Substitutions in a minibinder against a LytTR family transcriptional regulator

The target is a LytTR family transcriptional regulator from Bacteroidota, possibly a single domain of the full protein.

Target sequence: MEESPNNTLKPIVLKTSVGFIFYDYIEVIMCCADGNNTIVFTTLKESSVKILHRISYIEKKYQNEKFLRCHKSYMINLVYLEKLLVKTHQAQLKGGYTVPLSNDCWRKLRNLTETSI

Starting binder sequence: GKEEYVAQIKGYLEEISDLMAEVGEFAETIENKDILDPVDDIVDDANSLAFRTRNAINEDGEELSEKELKSMVKDLKTKLKEFRESYEEAKAQ

All structures and binding effects described here are computed predictions that experiments would have to confirm.

Round 1 introduces R54K in helix 2 of the starting binder, the initial baseline. This design has no reliably modelled position on the target, so no contacts can be assigned to its Arg54. R54K is predicted to weaken binding. Lysine keeps the positive charge, but the variant cannot be placed reliably either, leaving no structural explanation.

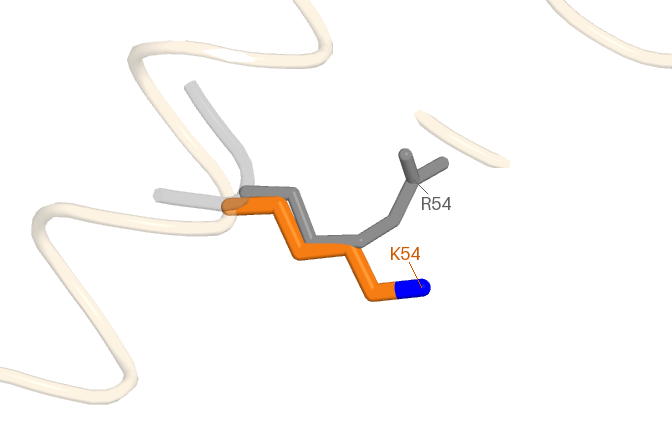
R54K, with no target residue close enough to draw; close-ups show the old side chain in gray, the new one in orange and target residues in blue. Each close-up shows one of several predicted models, with close polar atoms joined by dashes; the text counts only contacts that most of the models share.

Round 2 tests D40W, replacing a small acidic residue in binder helix 2, also without known partners, with a large aromatic one. The variant behaves as a compromised binder in the prediction. Its placement remains uncertain, and the cause of the loss is unclear.

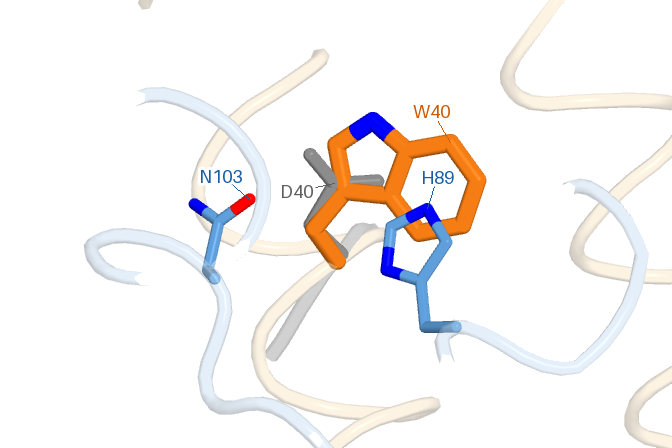
D40W with target His89 and Asn103.

Round 3 returns to the binder's Arg54, still without assigned contacts, with R54F. This variant is predicted to bind the target worse, and no dependable complex emerges. Neither lysine nor phenylalanine matches arginine here, although no contacts are available to show why.

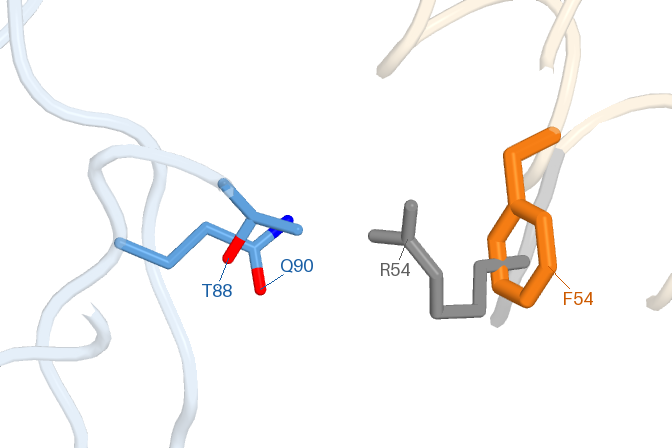
R54F with target Thr88 and Gln90.

Round 4 makes S17W in binder helix 1, where the small, polar serine has no established partner. The variant gains predicted affinity and becomes the baseline. The binder now adopts a defined position, with Trp17 lying against Lys87 and Thr88 in a target loop. The broad indole ring probably covers the nonpolar parts of these side chains, providing an anchor that serine cannot.

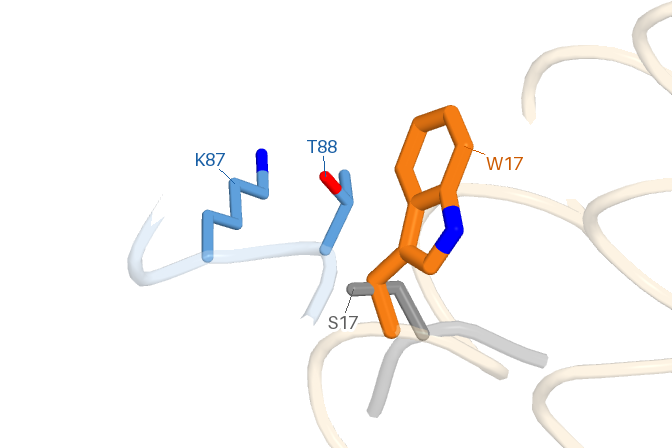
S17W with target Lys87 and Thr88.

Round 5 tests D40E. In the new baseline, binder Asp40 rests against and hydrogen bonds to target Asn103, and forms a salt bridge with target Arg107. With D40E in place, the binder is predicted to underperform the baseline, and its position becomes uncertain. Because the charge is retained, the extra methylene may carry the carboxylate past its partners. A preference for a short side chain would also fit the earlier tryptophan result.

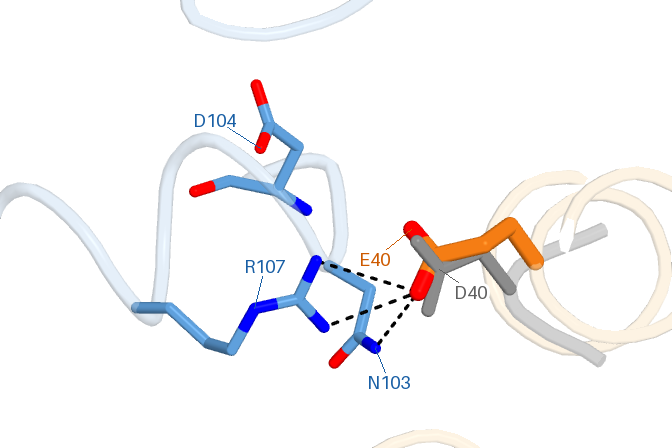
D40E with target Asn103, Asp104 and Arg107.

Round 6 introduces A27E in binder helix 1, where alanine only grazes target Asn103 and Arg107. The prediction is that A27E disfavors complex formation, and the variant has no well-defined binding mode. Although glutamate could in principle pair with the arginine, it may crowd the site that binder Asp40 already occupies.

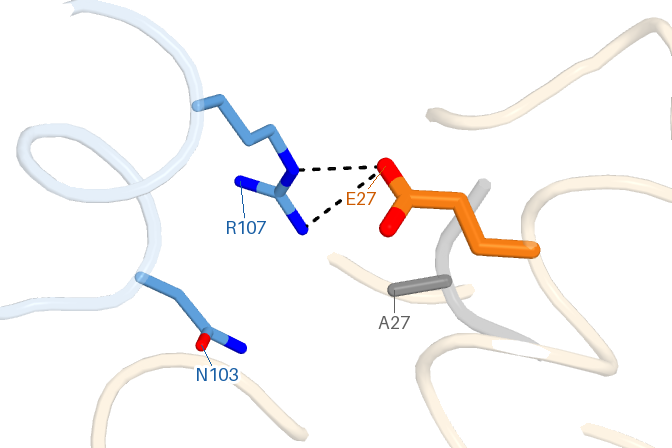
A27E with target Asn103 and Arg107.

Round 7 makes D44S in binder helix 2. Asp44 sits against target Ser102 and hydrogen bonds to the backbone of target Asn103. D44S sharply weakens predicted binding, and the complex is no longer modelled reliably. A carboxylate is well suited to accepting a backbone amide hydrogen bond, and the shorter, neutral serine probably cannot stand in for it.

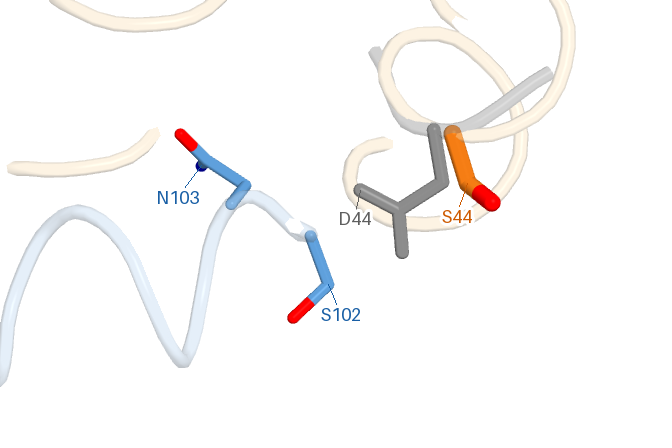
D44S with target Ser102 and Asn103.

Round 8 tests N47R, about one turn further along the same helix, where binder Asn47 hydrogen bonds to the backbone of target Leu101. Variant N47R is modelled as a severely compromised binder, with no settled position on the target. The compact amide likely suits a close approach to the target's main chain, leaving little room for a long, charged arginine.

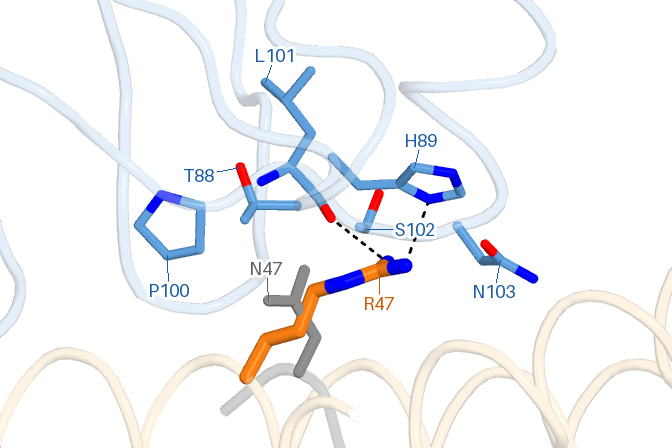
N47R with target Thr88, His89, Pro100, Leu101, Ser102 and Asn103.

Round 9 introduces D45Y at a position in binder helix 2 that makes no consistent contact with the target. The D45Y variant is predicted to bind much worse and cannot be placed with confidence. The contacts do not explain this result, although the substitution does remove a negative charge and add considerable bulk.

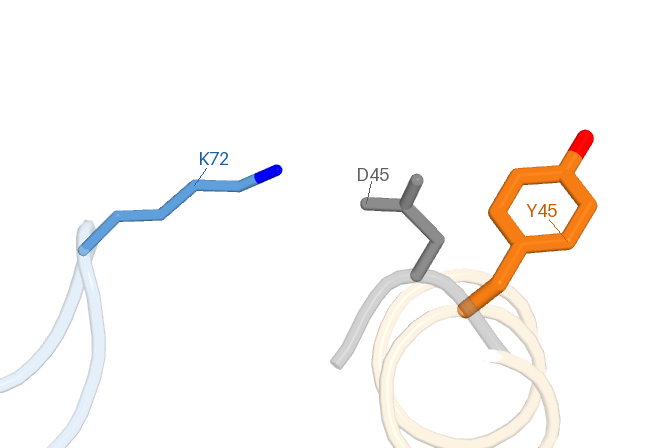
D45Y with target Lys72.

Round 10 makes W17R, replacing the binder tryptophan that covers target Lys87 and Thr88. The variant loses much of its predicted affinity, along with its defined position. Like the original serine, arginine lacks a broad aromatic face, which may be what this site requires. Its charge could also be unwelcome beside the target lysine.

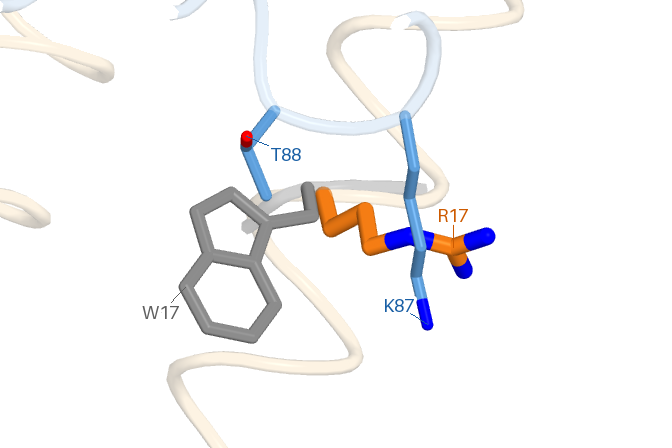
W17R with target Lys87 and Thr88.

Round 11 tests A21I, one turn from Trp17 in binder helix 1, where alanine has no lasting contact with the target. With A21I in place, the binder is predicted to outperform the baseline by a wide margin, and the substitution is carried forward alongside S17W. Ile21 meets target Lys87 and His89, while binder Trp17 releases Lys87 and keeps Thr88. Binder Met20 now also reaches target Thr88, and binder Asn47 gains a hydrogen bond to that residue's backbone. The branched hydrocarbon side chain probably fills space that alanine leaves open, seating both helices more closely around the loop.

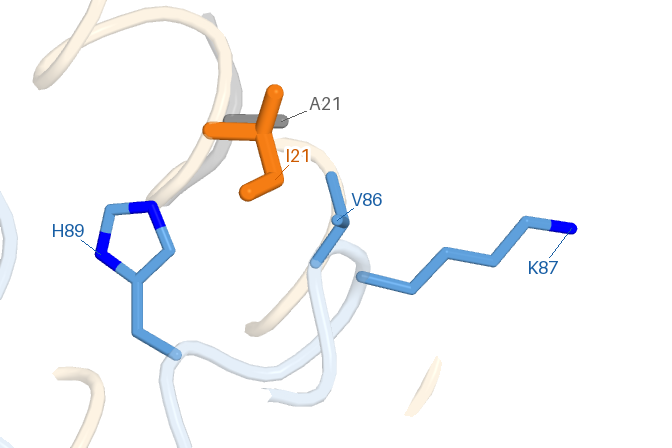
A21I with target Val86, Lys87 and His89.

Round 12 introduces M20Y in binder helix 1, where methionine nestles against target Thr88 and His89. M20Y is predicted to strongly disfavor complex formation, and no reliable binding mode remains. A rigid phenol ring may be unable to follow a surface that the slender, flexible methionine fits.

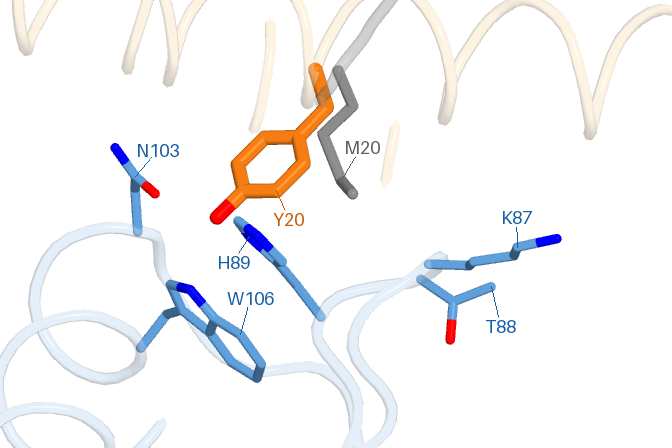
M20Y with target Lys87, Thr88, His89, Asn103 and Trp106.

Round 13 replaces the same methionine, still in contact with target Thr88 and His89, through M20R. This substitution greatly weakens computed binding and leaves the binder's position unresolved. Arginine is flexible, so flexibility alone is not enough. Both replacements are larger and more polar than methionine, suggesting a confined site that prefers a nonpolar occupant.

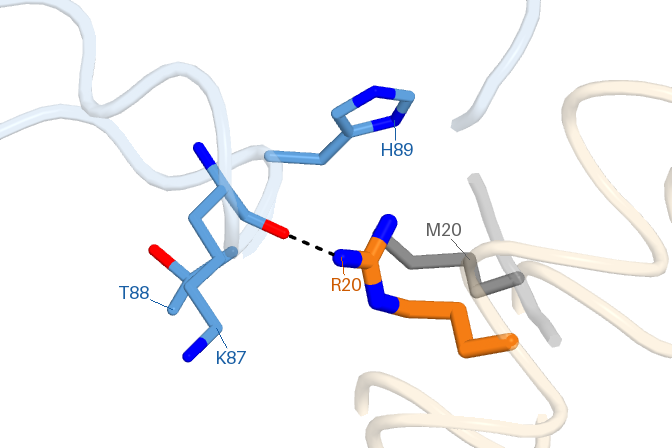
M20R with target Lys87, Thr88 and His89.

Round 14 tests F51D in binder helix 2. Phe51 lies on a patch formed by the target strand residues Tyr74, Gln90, Thr98, Val99 and Pro100. Variant F51D behaves as a heavily compromised binder in the prediction, without a dependable placement. Aspartate likely leaves much of this patch uncovered while bringing a charge against largely nonpolar surface.

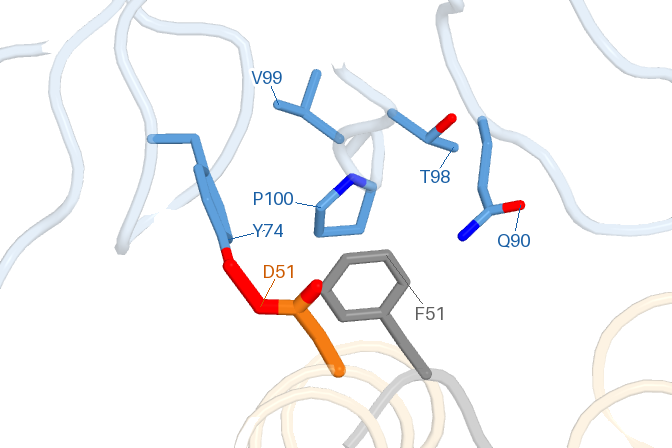
F51D with target Tyr74, Gln90, Thr98, Val99 and Pro100.

Round 15 makes F51H, exchanging the phenyl ring on that same patch for an imidazole. The F51H variant is expected to bind the target far worse, and its position is again uncertain. Histidine retains a flat aromatic ring, but it is smaller and more polar, and probably makes poorer hydrophobic contact.

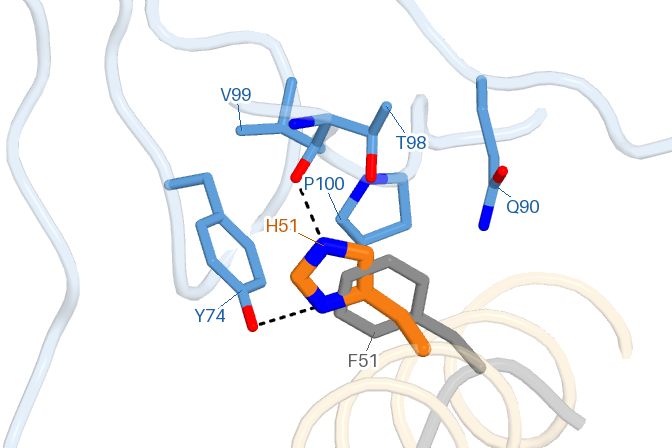
F51H with target Tyr74, Gln90, Thr98, Val99 and Pro100.

Round 16 tests F51Y, which adds only a hydroxyl to the ring covering the strand patch. The variant suffers a large loss of predicted affinity. The binder is modelled in a different arrangement, with Tyr51 against target Glu82 instead of the original patch. All three replacements introduce polar atoms, so the site appears to favor a purely hydrocarbon ring.

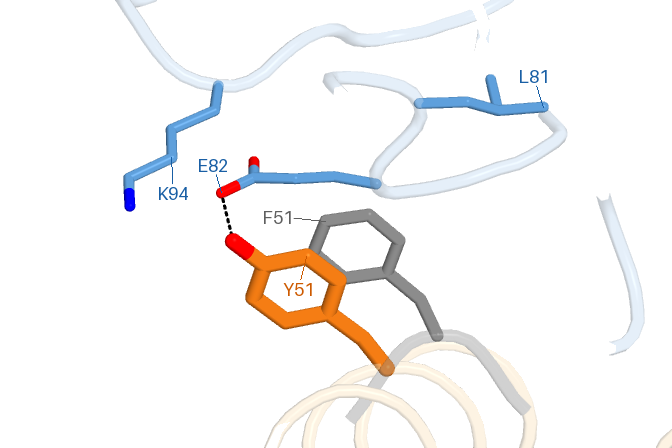
F51Y with target Leu81, Glu82 and Lys94.

Round 17 introduces L36N in binder helix 2, where leucine makes only glancing contact with target Arg107. With L36N in place, the binder is predicted to fall far below the baseline, and it has no well-determined position. So light a contact does not account for the loss. Asparagine is less favorable to helices than leucine and might unsettle the turn preceding binder Asp40.

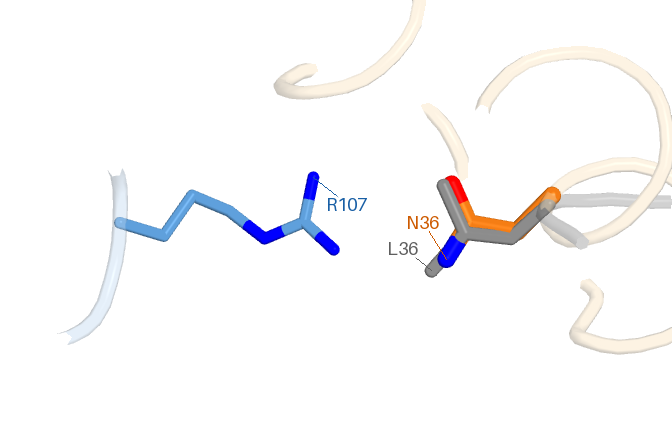
L36N with target Arg107.

Round 18 makes E28Q in binder helix 1, where glutamate forms a salt bridge with target Arg110. In the prediction, E28Q strongly disfavors complex formation, and the binder can no longer be positioned reliably. Glutamine keeps nearly the same size and shape, which points to the negative charge as the important feature.

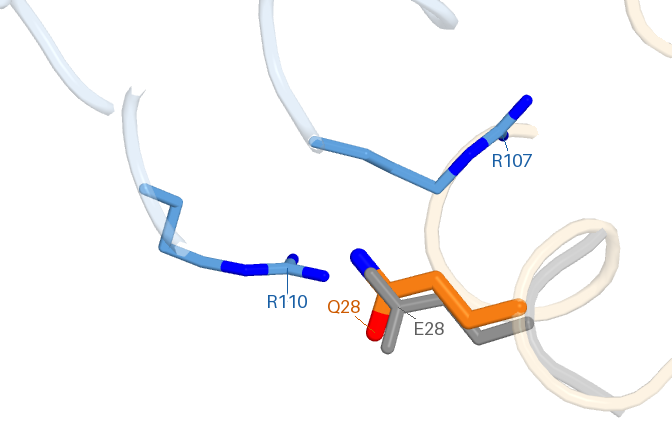
E28Q with target Arg107 and Arg110.

Round 19 tests G24S in binder helix 1, where glycine just brushes target Asn103. G24S greatly improves predicted binding and is retained. Ser24 forms a hydrogen bond with Asn103, the same target residue engaged by binder Asp40 and Asp44. Its small hydroxyl side chain probably extends this polar network without crowding it, and replacing glycine may also steady the helix.

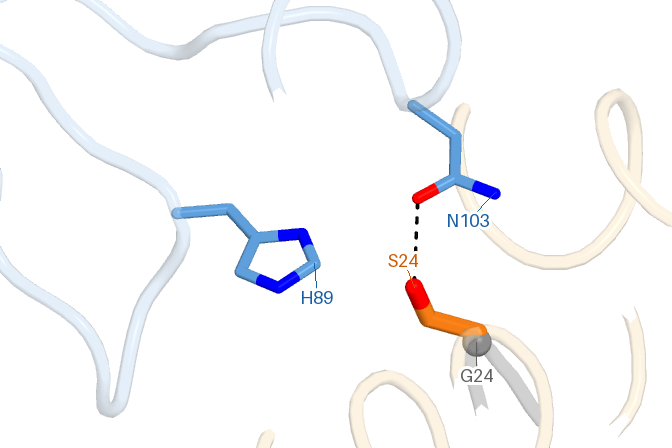
G24S with target His89 and Asn103.

The best design overall combines S17W, A21I and G24S. It is predicted to bind far better than the starting design, and its interface is modelled with confidence.

Final binder sequence: GKEEYVAQIKGYLEEIWDLMIEVSEFAETIENKDILDPVDDIVDDANSLAFRTRNAINEDGEELSEKELKSMVKDLKTKLKEFRESYEEAKAQ

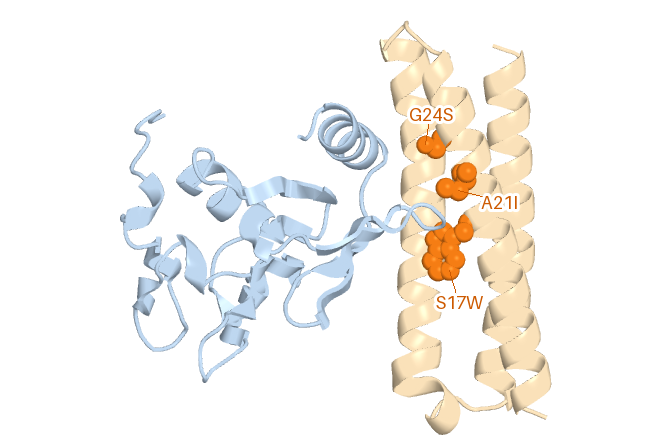
The whole final complex, with the target in pale blue, the binder in pale orange and the side chains that differ from the start as orange spheres.

The predictions favor a binder that covers two patches on this target with nonpolar side chains. Around target Lys87, Thr88 and His89, helix 1 supplies a broad aromatic ring at position 17, a slim methionine at 20 and a branched aliphatic residue at 21. On the strand surface formed by target Tyr74, Gln90 and Thr98 to Pro100, helix 2 supplies phenylalanine at position 51, where even tyrosine is a poor replacement.

Alongside these patches, the models favor compact polar residues and matched charges. Binder Ser24, Asp40 and Asp44 hydrogen bond to target Asn103, while binder Asn47 bonds to the backbone of target Thr88, His89 and Leu101. Acidic residues at binder positions 40 and 28 pair with target Arg107 and Arg110, respectively. Binder Val43 rests against target Asn103 and binder Ser48 hydrogen bonds to target His71, though neither was varied. Binder Arg54 hydrogen bonds to target Gln90, but was varied only before a defined complex emerged.

The predictions argue against more polar side chains at binder positions 20 and 51, arginine at 17, longer residues at 27, 40 and 47, and loss of the carboxylate at 28 or 44. They also favor keeping binder Leu36 and Asp45, which shows that a position with little or no target contact is not necessarily free to change.